The target is a transcriptional regulator containing an XRE-family HTH domain, from Desulfotruncus.

Target sequence: MHISKIIGDNFARIRKARGLSLDKVAEQTGVSKPMLGQIERGESNPSIATVWKIVNGLHIPFSELITEKKPKIELVRRGEVAPIVDDEIGITVYPLFSFQQDRRFDIFFVIINANSSYLSEPHDDGSEEYILMMEGTLEVTVGEATFALSAGDIMKFQANRQHIYRCISGQTVSFYNIVYYNEMI

Starting binder sequence: SIEEKVEKIVKRVVAAIGSPDEREEAMDQLEMEVFELLVNDPKEYTIEEAAEIIKRAKSYADYLYWKRN

Structure prediction before any mutation:
Amino acid sequence: MHISKIIGDNFARIRKARGLSLDKVAEQTGVSKPMLGQIERGESNPSIATVWKIVNGLHIPFSELITEKKPKIELVRRGEVAPIVDDEIGITVYPLFSFQQDRRFDIFFVIINANSSYLSEPHDDGSEEYILMMEGTLEVTVGEATFALSAGDIMKFQANRQHIYRCISGQTVSFYNIVYYNEMI
Amino acid sequence: SIEEKVEKIVKRVVAAIGSPDEREEAMDQLEMEVFELLVNDPKEYTIEEAAEIIKRAKSYADYLYWKRN
């Protein structure tokens, strides 16, 4: 979908949900009514300066205006995700799904280099971690207990303890990591 | 560089998160600060370029929060 269409659709939705006329939006943003009309119809490719006036004047996040509304179906292709490479630790991380108040978890794909390890400090926010093993052999130490995970294994643990991920083979390991955050505590 | 300035914003915002329930607000703050930075930069970014920079900044924020564990 063209970005102009996305902006126009989102702007219309936000404006109507708030009961605002184009005149009222022009007053709040400093963007002319004719320009706002063109934007709403998807007929303008506005500058970032114009978009800034809109989001700042309406007090909305940039992403609310420029991102397609959440579809019921989301497909994430890992090959299209920009990985974060941390050579000091020897890991590569693909953030796949981000925590939201109505989702309550992150999903990452993690690659640990051969003979590397990563120490994670205890986290006292009531979170749980799930490790879904894909490739290699991962050693996980939680507190004083140590477990070896192979492809297909799934492990859950409370993240309020120190935990260490070790790639103990001469090959890299990979796994999905789900971090779930409890609401009530 | 713009990259260094974005990195500083992300690190500061993530470091200030006191609980998971603050993460959505922190992400909103982060994207608005980065967007303002891009608007004020001498380079004229397109909407698409700004969106990509902000998306990467939010992904980096998720990584830094994960790493804090």
């Amino acid at each position: 979908m063209h970005i102009s269409k996305i902006i126009g659709d989102n702007f219309a939705r936000i404006r109507k949900a708030r009961g605002l006329s184009l005149d009222k939006v022009a007053e709040q943003t400093g963007v002319s009514k004719p320009m706002l009309g063109q934007i709403e119809r998807g007929e303008s490719n506005p500058s970032i300066a114009t978009v800034w006036k809109i989001v700042n004047g309406l007090h909305i996040p940039f992403s609310e205006l420029i991102t397609e509304k959440k579809p019921k179906i989301e497909l994430v292709r890992r090959g299209e995700v920009a990985p974060i490479v941390d050579d000091e630790i020897g890991i590569t991380v693909y953030p796949l799904f981000s925590f939201q108040q109505d989702r309550r978890f992150d999903i990452f794909f993690v690659i640990i280099n051969a003979n590397s390890s990563y120490l994670s400090e205890p986290h006292d926010d009531g979170s749980e971690e799930y490790i879904l093993m894909m490739e290699g052999t991962l050693e996980v130490t939680v507190g004083e207990a140590t477990f070896a995970l192979s492809a297909g294994d799934i492990m859950k643990f409370q993240a309020n303890r120190q935990h260490i991920y070790r790639c103990i083979s001469g090959q890299t390991v990979s796994f999905y990591n789900i971090v779930y955050y409890n609401e009530m505590i | 560089s713009i990259e260094e300035k974005v990195e500083k914003i992300v690190k500061r915002v993530v470091a200030a998160i006191g609980s998971p329930d603050e993460r959505e607000e922190a992400m909103d703050q982060l994207e608005m600060e980065v967007f303002e930075l891009l608007v004020n930069d001498p380079k004229e970014y397109t909407i698409e370029e700004a969106a990509e920079i902000i998306k990467r900044a939010k992904s980096y924020a998720d990584y830094l929060y994960w790493k804090r564990n």

All structures and binding outcomes here are computed predictions, not measurements.

## Variant 1

Problem: How does Glu31Gln/Asp62Ala, in binder helices 2 and 3, compare with the starting baseline?

Solution: The pair is predicted to be tolerated, and the baseline stays. Gln31 loses hydrogen bonds to target Ser63 but still touches target Phe62. Ala62 gives up a hydrogen bond to target Ser98 while removing a negative charge near target Asp106, so losses and relief may cancel.

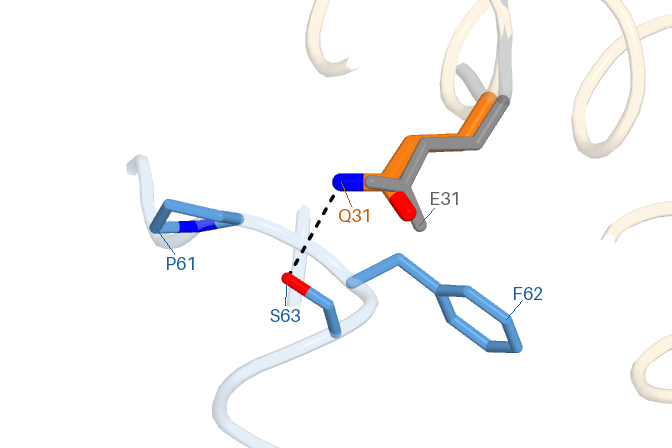
Glu31Gln, with the old side chain gray, the new one orange, and target Pro61, Phe62 and Ser63 blue. Throughout, dashed lines are the polar contacts of just the one model drawn; a bond that most other predictions lack is treated as absent in the text.

## Variant 2

Problem: What follows from Gly18Lys/Asp28Glu, in a binder loop and helix 2?

Solution: Predicted binding is about the same, and neither mutation is kept. Position 18 has no lasting target contact either way, and the longer Glu28 rests on target Pro61 as aspartate does.

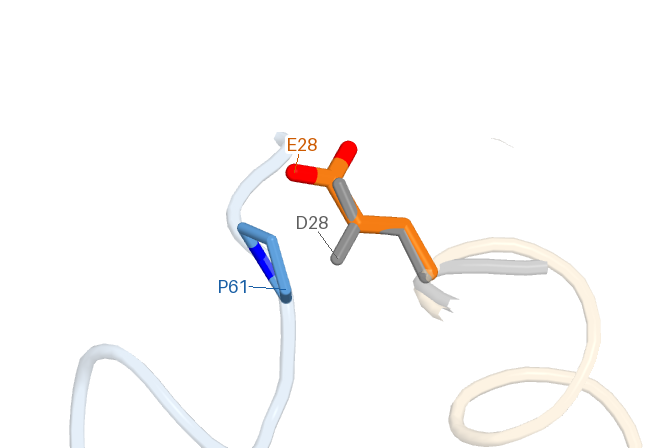
Asp28Glu beside target Pro61.

## Variant 3

Problem: Does Ile47Val, in binder helix 3, alter predicted affinity?

Solution: It ties with the baseline in silico and is set aside. Valine, one carbon smaller, loses target Val51 but retains target Ile3 and Ile48, apparently enough hydrophobic contact.

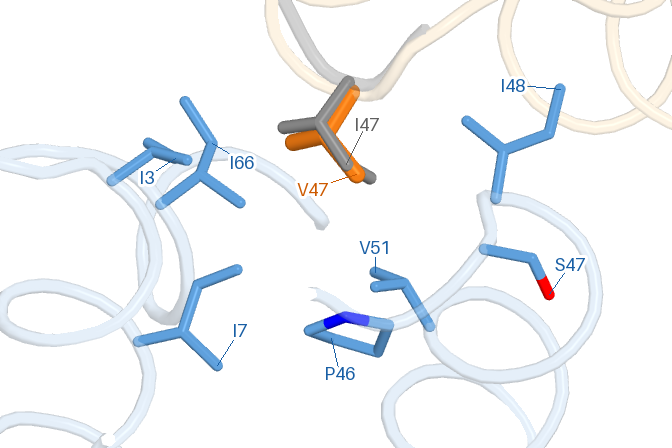
Ile47Val among target Ile3, Ile48 and Val51.

## Variant 4

Problem: How does Phe35Leu, in binder helix 2, fare?

Solution: It outperforms the baseline in silico and replaces it. Phenylalanine touches target Ile48, Val51, Trp52, Val55 and Phe62, whereas leucine keeps only Trp52 and Phe62. Binder Ile47 also gains target Pro46. The smaller side chain may let the helices settle more comfortably, though the contacts alone do not explain the gain.

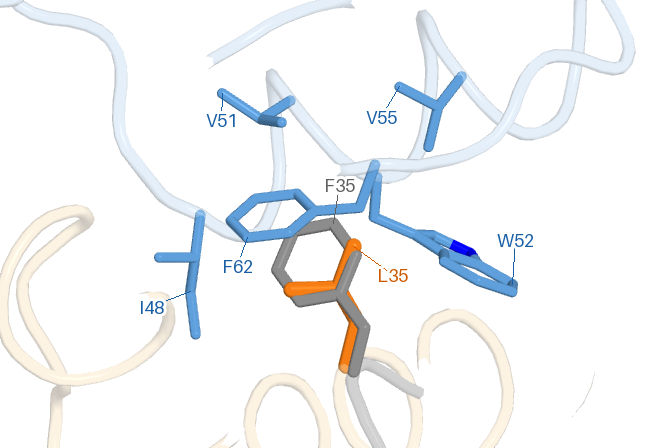
Phe35Leu with target Ile48, Val51, Trp52, Val55 and Phe62.

## Variant 5

Problem: What does the charge reversal Arg68Glu do at the end of binder helix 3?

Solution: Expected affinity hardly moves, so Arg68 stays. Arginine lies against target His123, while glutamate only grazes it and target Tyr118. Binder Asn69 gains a hydrogen bond to that histidine, perhaps compensating.

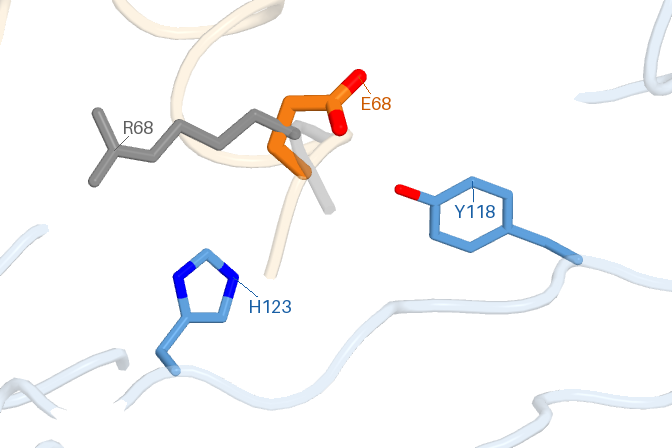
Arg68Glu near target Tyr118 and His123.

## Variant 6

Problem: What is the effect of Pro20Arg, early in binder helix 2?

Solution: It is predicted to be neutral and is not adopted. Arginine preserves proline's contacts with target Phe99 and Tyr181 and adds hydrogen bonds to the target backbone at Asp125 and Asn182. Repulsion from nearby target Arg104 may offset them.

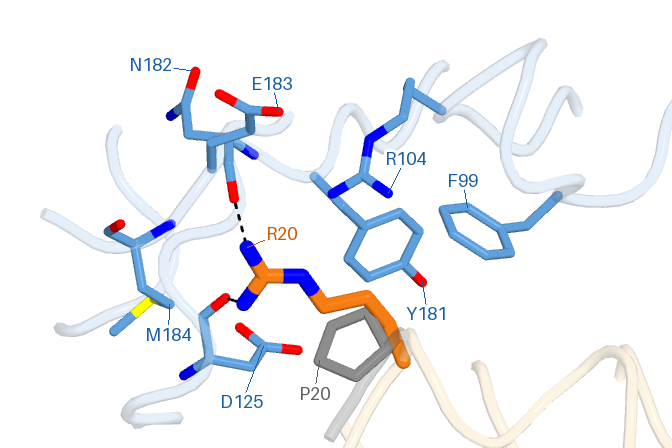
Pro20Arg with target Phe99, Arg104, Asp125, Tyr181 and Asn182.

## Variant 7

Problem: How does Ile54Thr/Asn69His, in the binder's helix 3 and tail, compare?

Solution: It matches the baseline in silico and is not kept. Thr54 touches target Phe62 as isoleucine does, plausibly through its methyl group. Neither residue at position 69 engages the target consistently here.

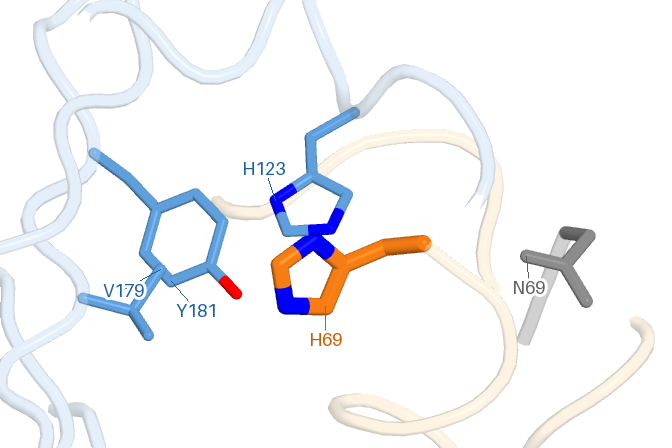
Asn69His near target His123, Val179 and Tyr181, with the old binder overlaid on the new pose.

## Variant 8

Problem: What happens with Tyr65Met in binder helix 3?

Solution: The mutation is predicted to be tolerated, leaving the baseline unchanged. Methionine loses tyrosine's contact with target Tyr181, suggesting that this aromatic pairing contributes little.

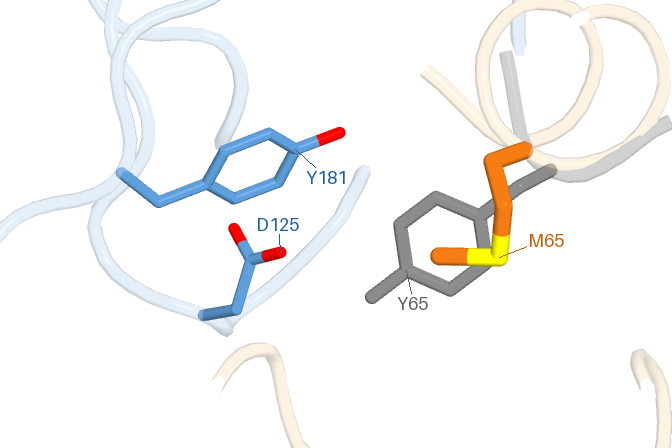
Tyr65Met with target Asp125 and Tyr181.

## Variant 9

Problem: Does Tyr45Leu, in a binder loop, make a difference?

Solution: The variant is predicted to bind about as tightly, and Tyr45 remains. Both side chains merely brush target Ile48, so the position appears peripheral.

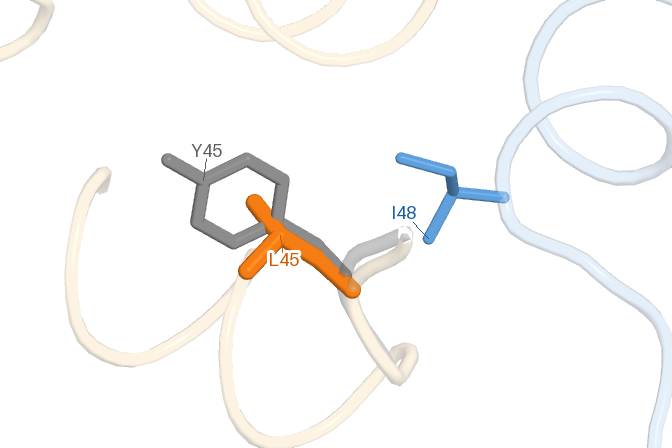
Tyr45Leu beside target Ile48.

## Variant 10

Problem: How does Glu36Met/Tyr63Val, in binder helices 2 and 3, perform?

Solution: It is level with the baseline in silico and is not carried forward. Met36, like glutamate, lies on target Trp52. Val63 keeps target Ile84 and Val93, exchanging a hydrogen bond to target Asp86 for contact with target Pro95, possibly an even trade.

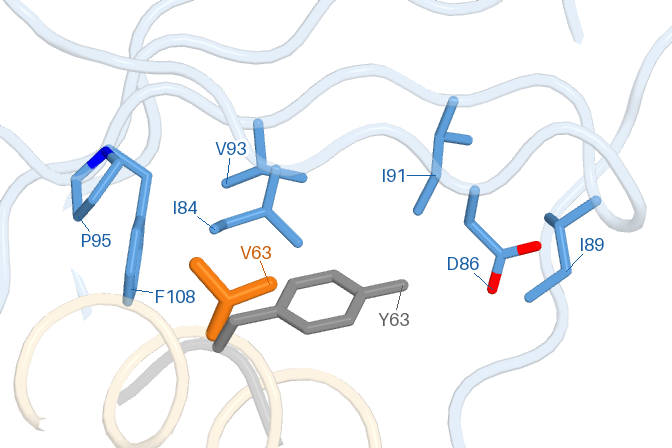
Tyr63Val with target Ile84, Asp86, Val93 and Pro95.

## Variant 11

Problem: What results from Glu36Leu/Ile47Val, in binder helices 2 and 3?

Solution: The pair is expected to enhance affinity and becomes the baseline. Leu36 replaces a charged side chain against target Trp52, which may suit that ring. Val47 keeps target Ile3 and Ile48 while releasing Pro46 and Val51, and binder Glu48 now reaches target Ile3. Ile47Val alone is neutral in the starting design, but so is the variant carrying hydrophobic Met36, so leucine's shape or the combination may matter.

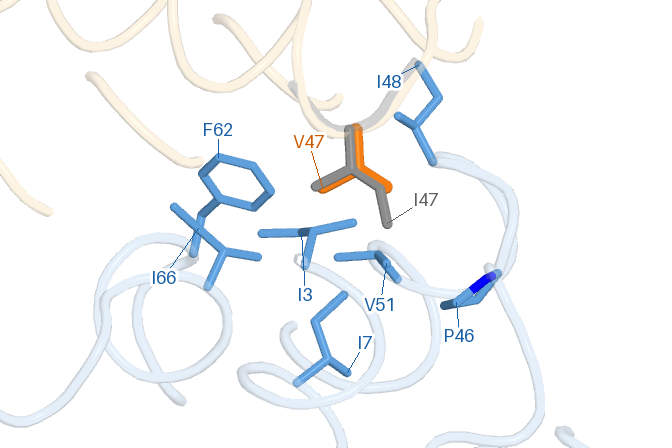
Ile47Val with target Ile3, Pro46, Ile48 and Val51.

## Variant 12

Problem: How does Ala50Met, in binder helix 3, fare?

Solution: It is predicted to destabilize the complex severely and is discarded. Alanine scarcely reaches target Ile48 and Phe62. Methionine contacts both, but binder Val47 and Ala51 lose those respective partners, and binder Met32 loses target Trp52. The added bulk probably wedges the surfaces apart.

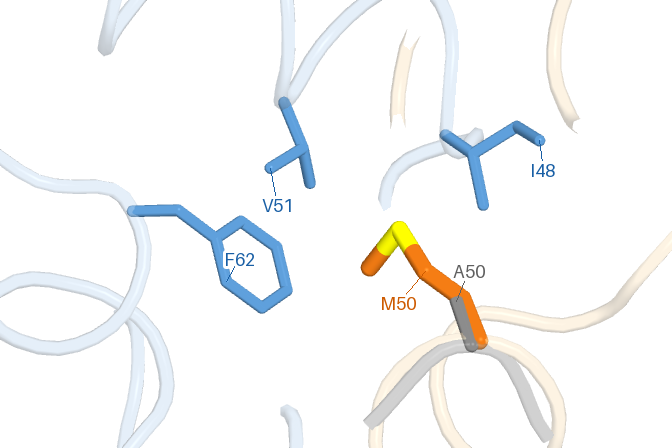
Ala50Met among target Ile48, Val51 and Phe62.

## Variant 13

Problem: What does Glu24Val do in binder helix 2?

Solution: Predicted binding is essentially unchanged, so Glu24 stays. Valine keeps target Gln100 and Gln101 and adds Phe99. Losing the hydrogen bond to target Gln101's backbone may be balanced by removing a charge near target Asp102.

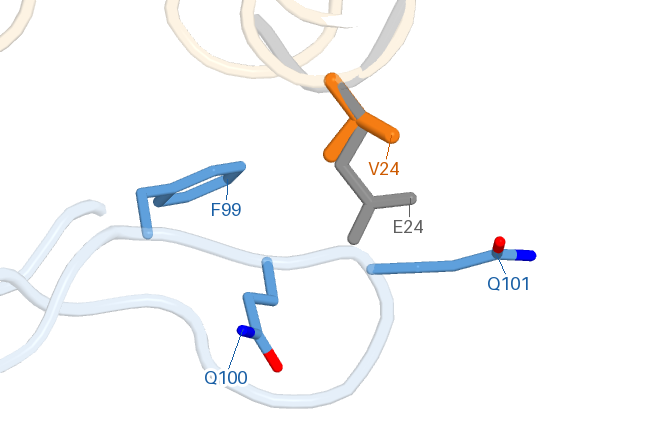
Glu24Val beside target Phe99, Gln100 and Gln101.

## Variant 14

Problem: What is the effect of Met32Tyr in binder helix 2?

Solution: This variant is predicted to bind more weakly, and Met32 is retained. Flexible methionine spans target Trp52, Val55, Asn56 and Pro61, while tyrosine touches only Trp52. Its rigid ring seems unable to follow that surface.

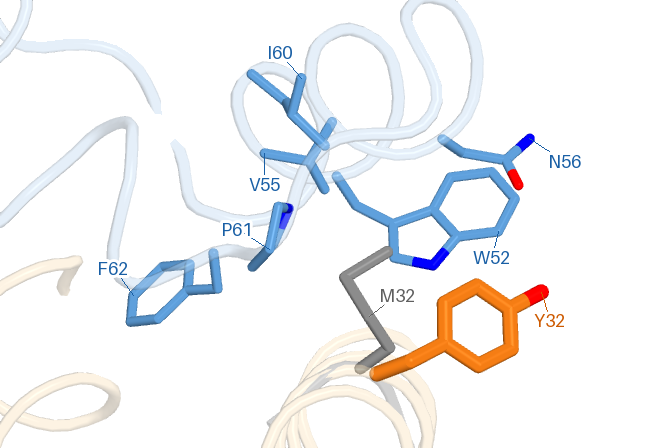
Met32Tyr with target Trp52, Val55, Asn56 and Pro61.

## Variant 15

Problem: How does Glu24Asp/Ser59Ala, in binder helices 2 and 3, compare?

Solution: The pair is predicted to be tolerated, and the baseline holds. Asp24 preserves the hydrogen bond to target Gln101's backbone, and Ala59 settles on target Pro95, which serine only skims. Both changes are chemically modest.

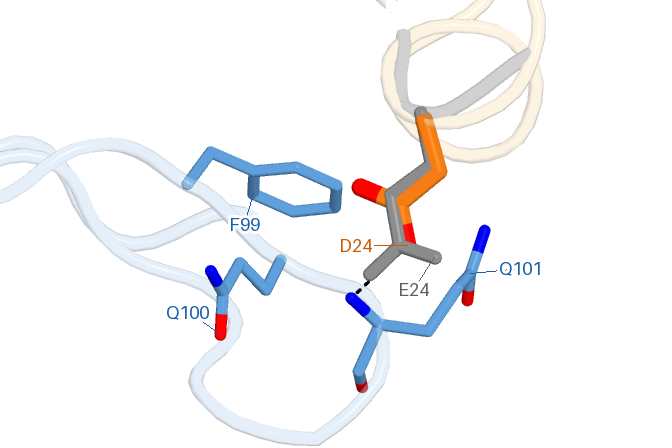
Glu24Asp near target Phe99, Gln100 and Gln101.

## Variant 16

Problem: What happens with Glu24Thr in binder helix 2?

Solution: No clear shift in affinity is expected, and it is not kept. Threonine loses the backbone hydrogen bond and only grazes target Phe99 and Gln101, suggesting that glutamate's contacts are dispensable.

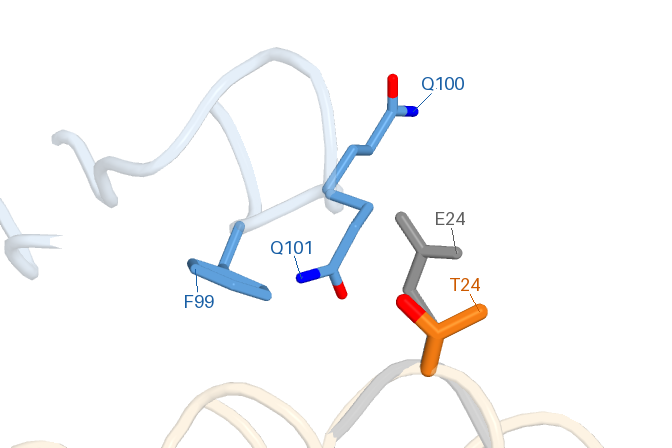
Glu24Thr with target Phe99, Gln100 and Gln101.

## Variant 17

Problem: How does Glu24Tyr/Val47Ser, in binder helices 2 and 3, perform?

Solution: It underperforms in silico by a wide margin and is dropped. Tyr24 lies along target Phe99, Gln100 and Gln101, shifting the backbone hydrogen bond to Gln100. Ser47 trades packing against target Ile3 and Ile48 for a hydrogen bond to target Pro46's backbone. Since position 24 accepts several residues, lost hydrophobic contact is the likelier cause, though neither mutation is tested alone.

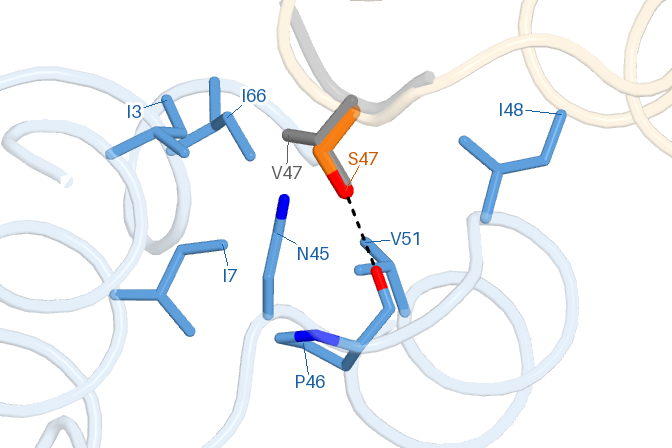
Val47Ser among target Ile3, Pro46 and Ile48.

## Variant 18

Problem: What follows from Glu22Ser/Glu31Met, both in binder helix 2?

Solution: The pair is predicted to be highly damaging, so the baseline stands. Position 22 makes no stable target contact either way. Met31 touches target Ser63 and Ile66 but forfeits glutamate's hydrogen bonds to target Phe62 and Ser63, and binder Ala51 loses target Phe62. Gln31 also lacks those bonds in a tolerated variant, so lost polarity may matter more. An effect of Ser22 cannot be excluded.

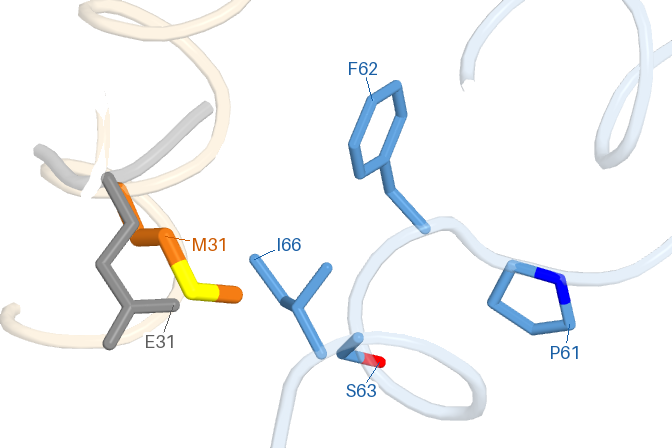
Glu31Met with target Pro61, Phe62, Ser63 and Ile66.

## What the predictions favor

The best design overall is variant 11, which carries Phe35Leu/Glu36Leu/Ile47Val and far outperforms the start in silico.

Final binder sequence: SIEEKVEKIVKRVVAAIGSPDEREEAMDQLEMEVLLLLVNDPKEYTVEEAAEIIKRAKSYADYLYWKRN

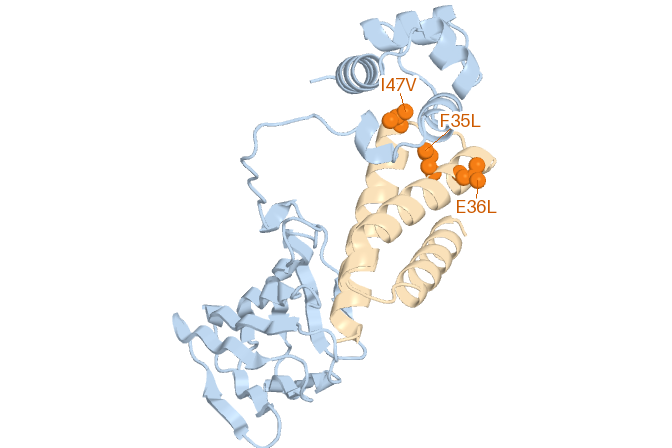
The final complex, with the target pale blue, the binder pale orange and the mutated side chains as orange spheres.

The predictions favor moderately sized hydrophobic side chains against the target's helical patch of Ile3, Ile48, Trp52 and Phe62. On the binder, that means flexible Met32, leucines at 35 and 36, valine or isoleucine at 47, and a small Ala50. A polar residue at 31 appears to suit target Ser63.

In the modelled complex, binder Trp66 lies on the target's strands, while binder Asp21, Arg23 and Lys67 form salt bridges with target Arg104, Asp106 and Asp86, respectively. No variant tests their importance. Binder positions 20, 24, 45, 65 and 68 accept the single mutations tried without predicted gain.

The predictions disfavor bulk at binder position 50 and tyrosine at 32. Less certainly, because each comes with a second mutation, they also disfavor serine at 47 and methionine at 31.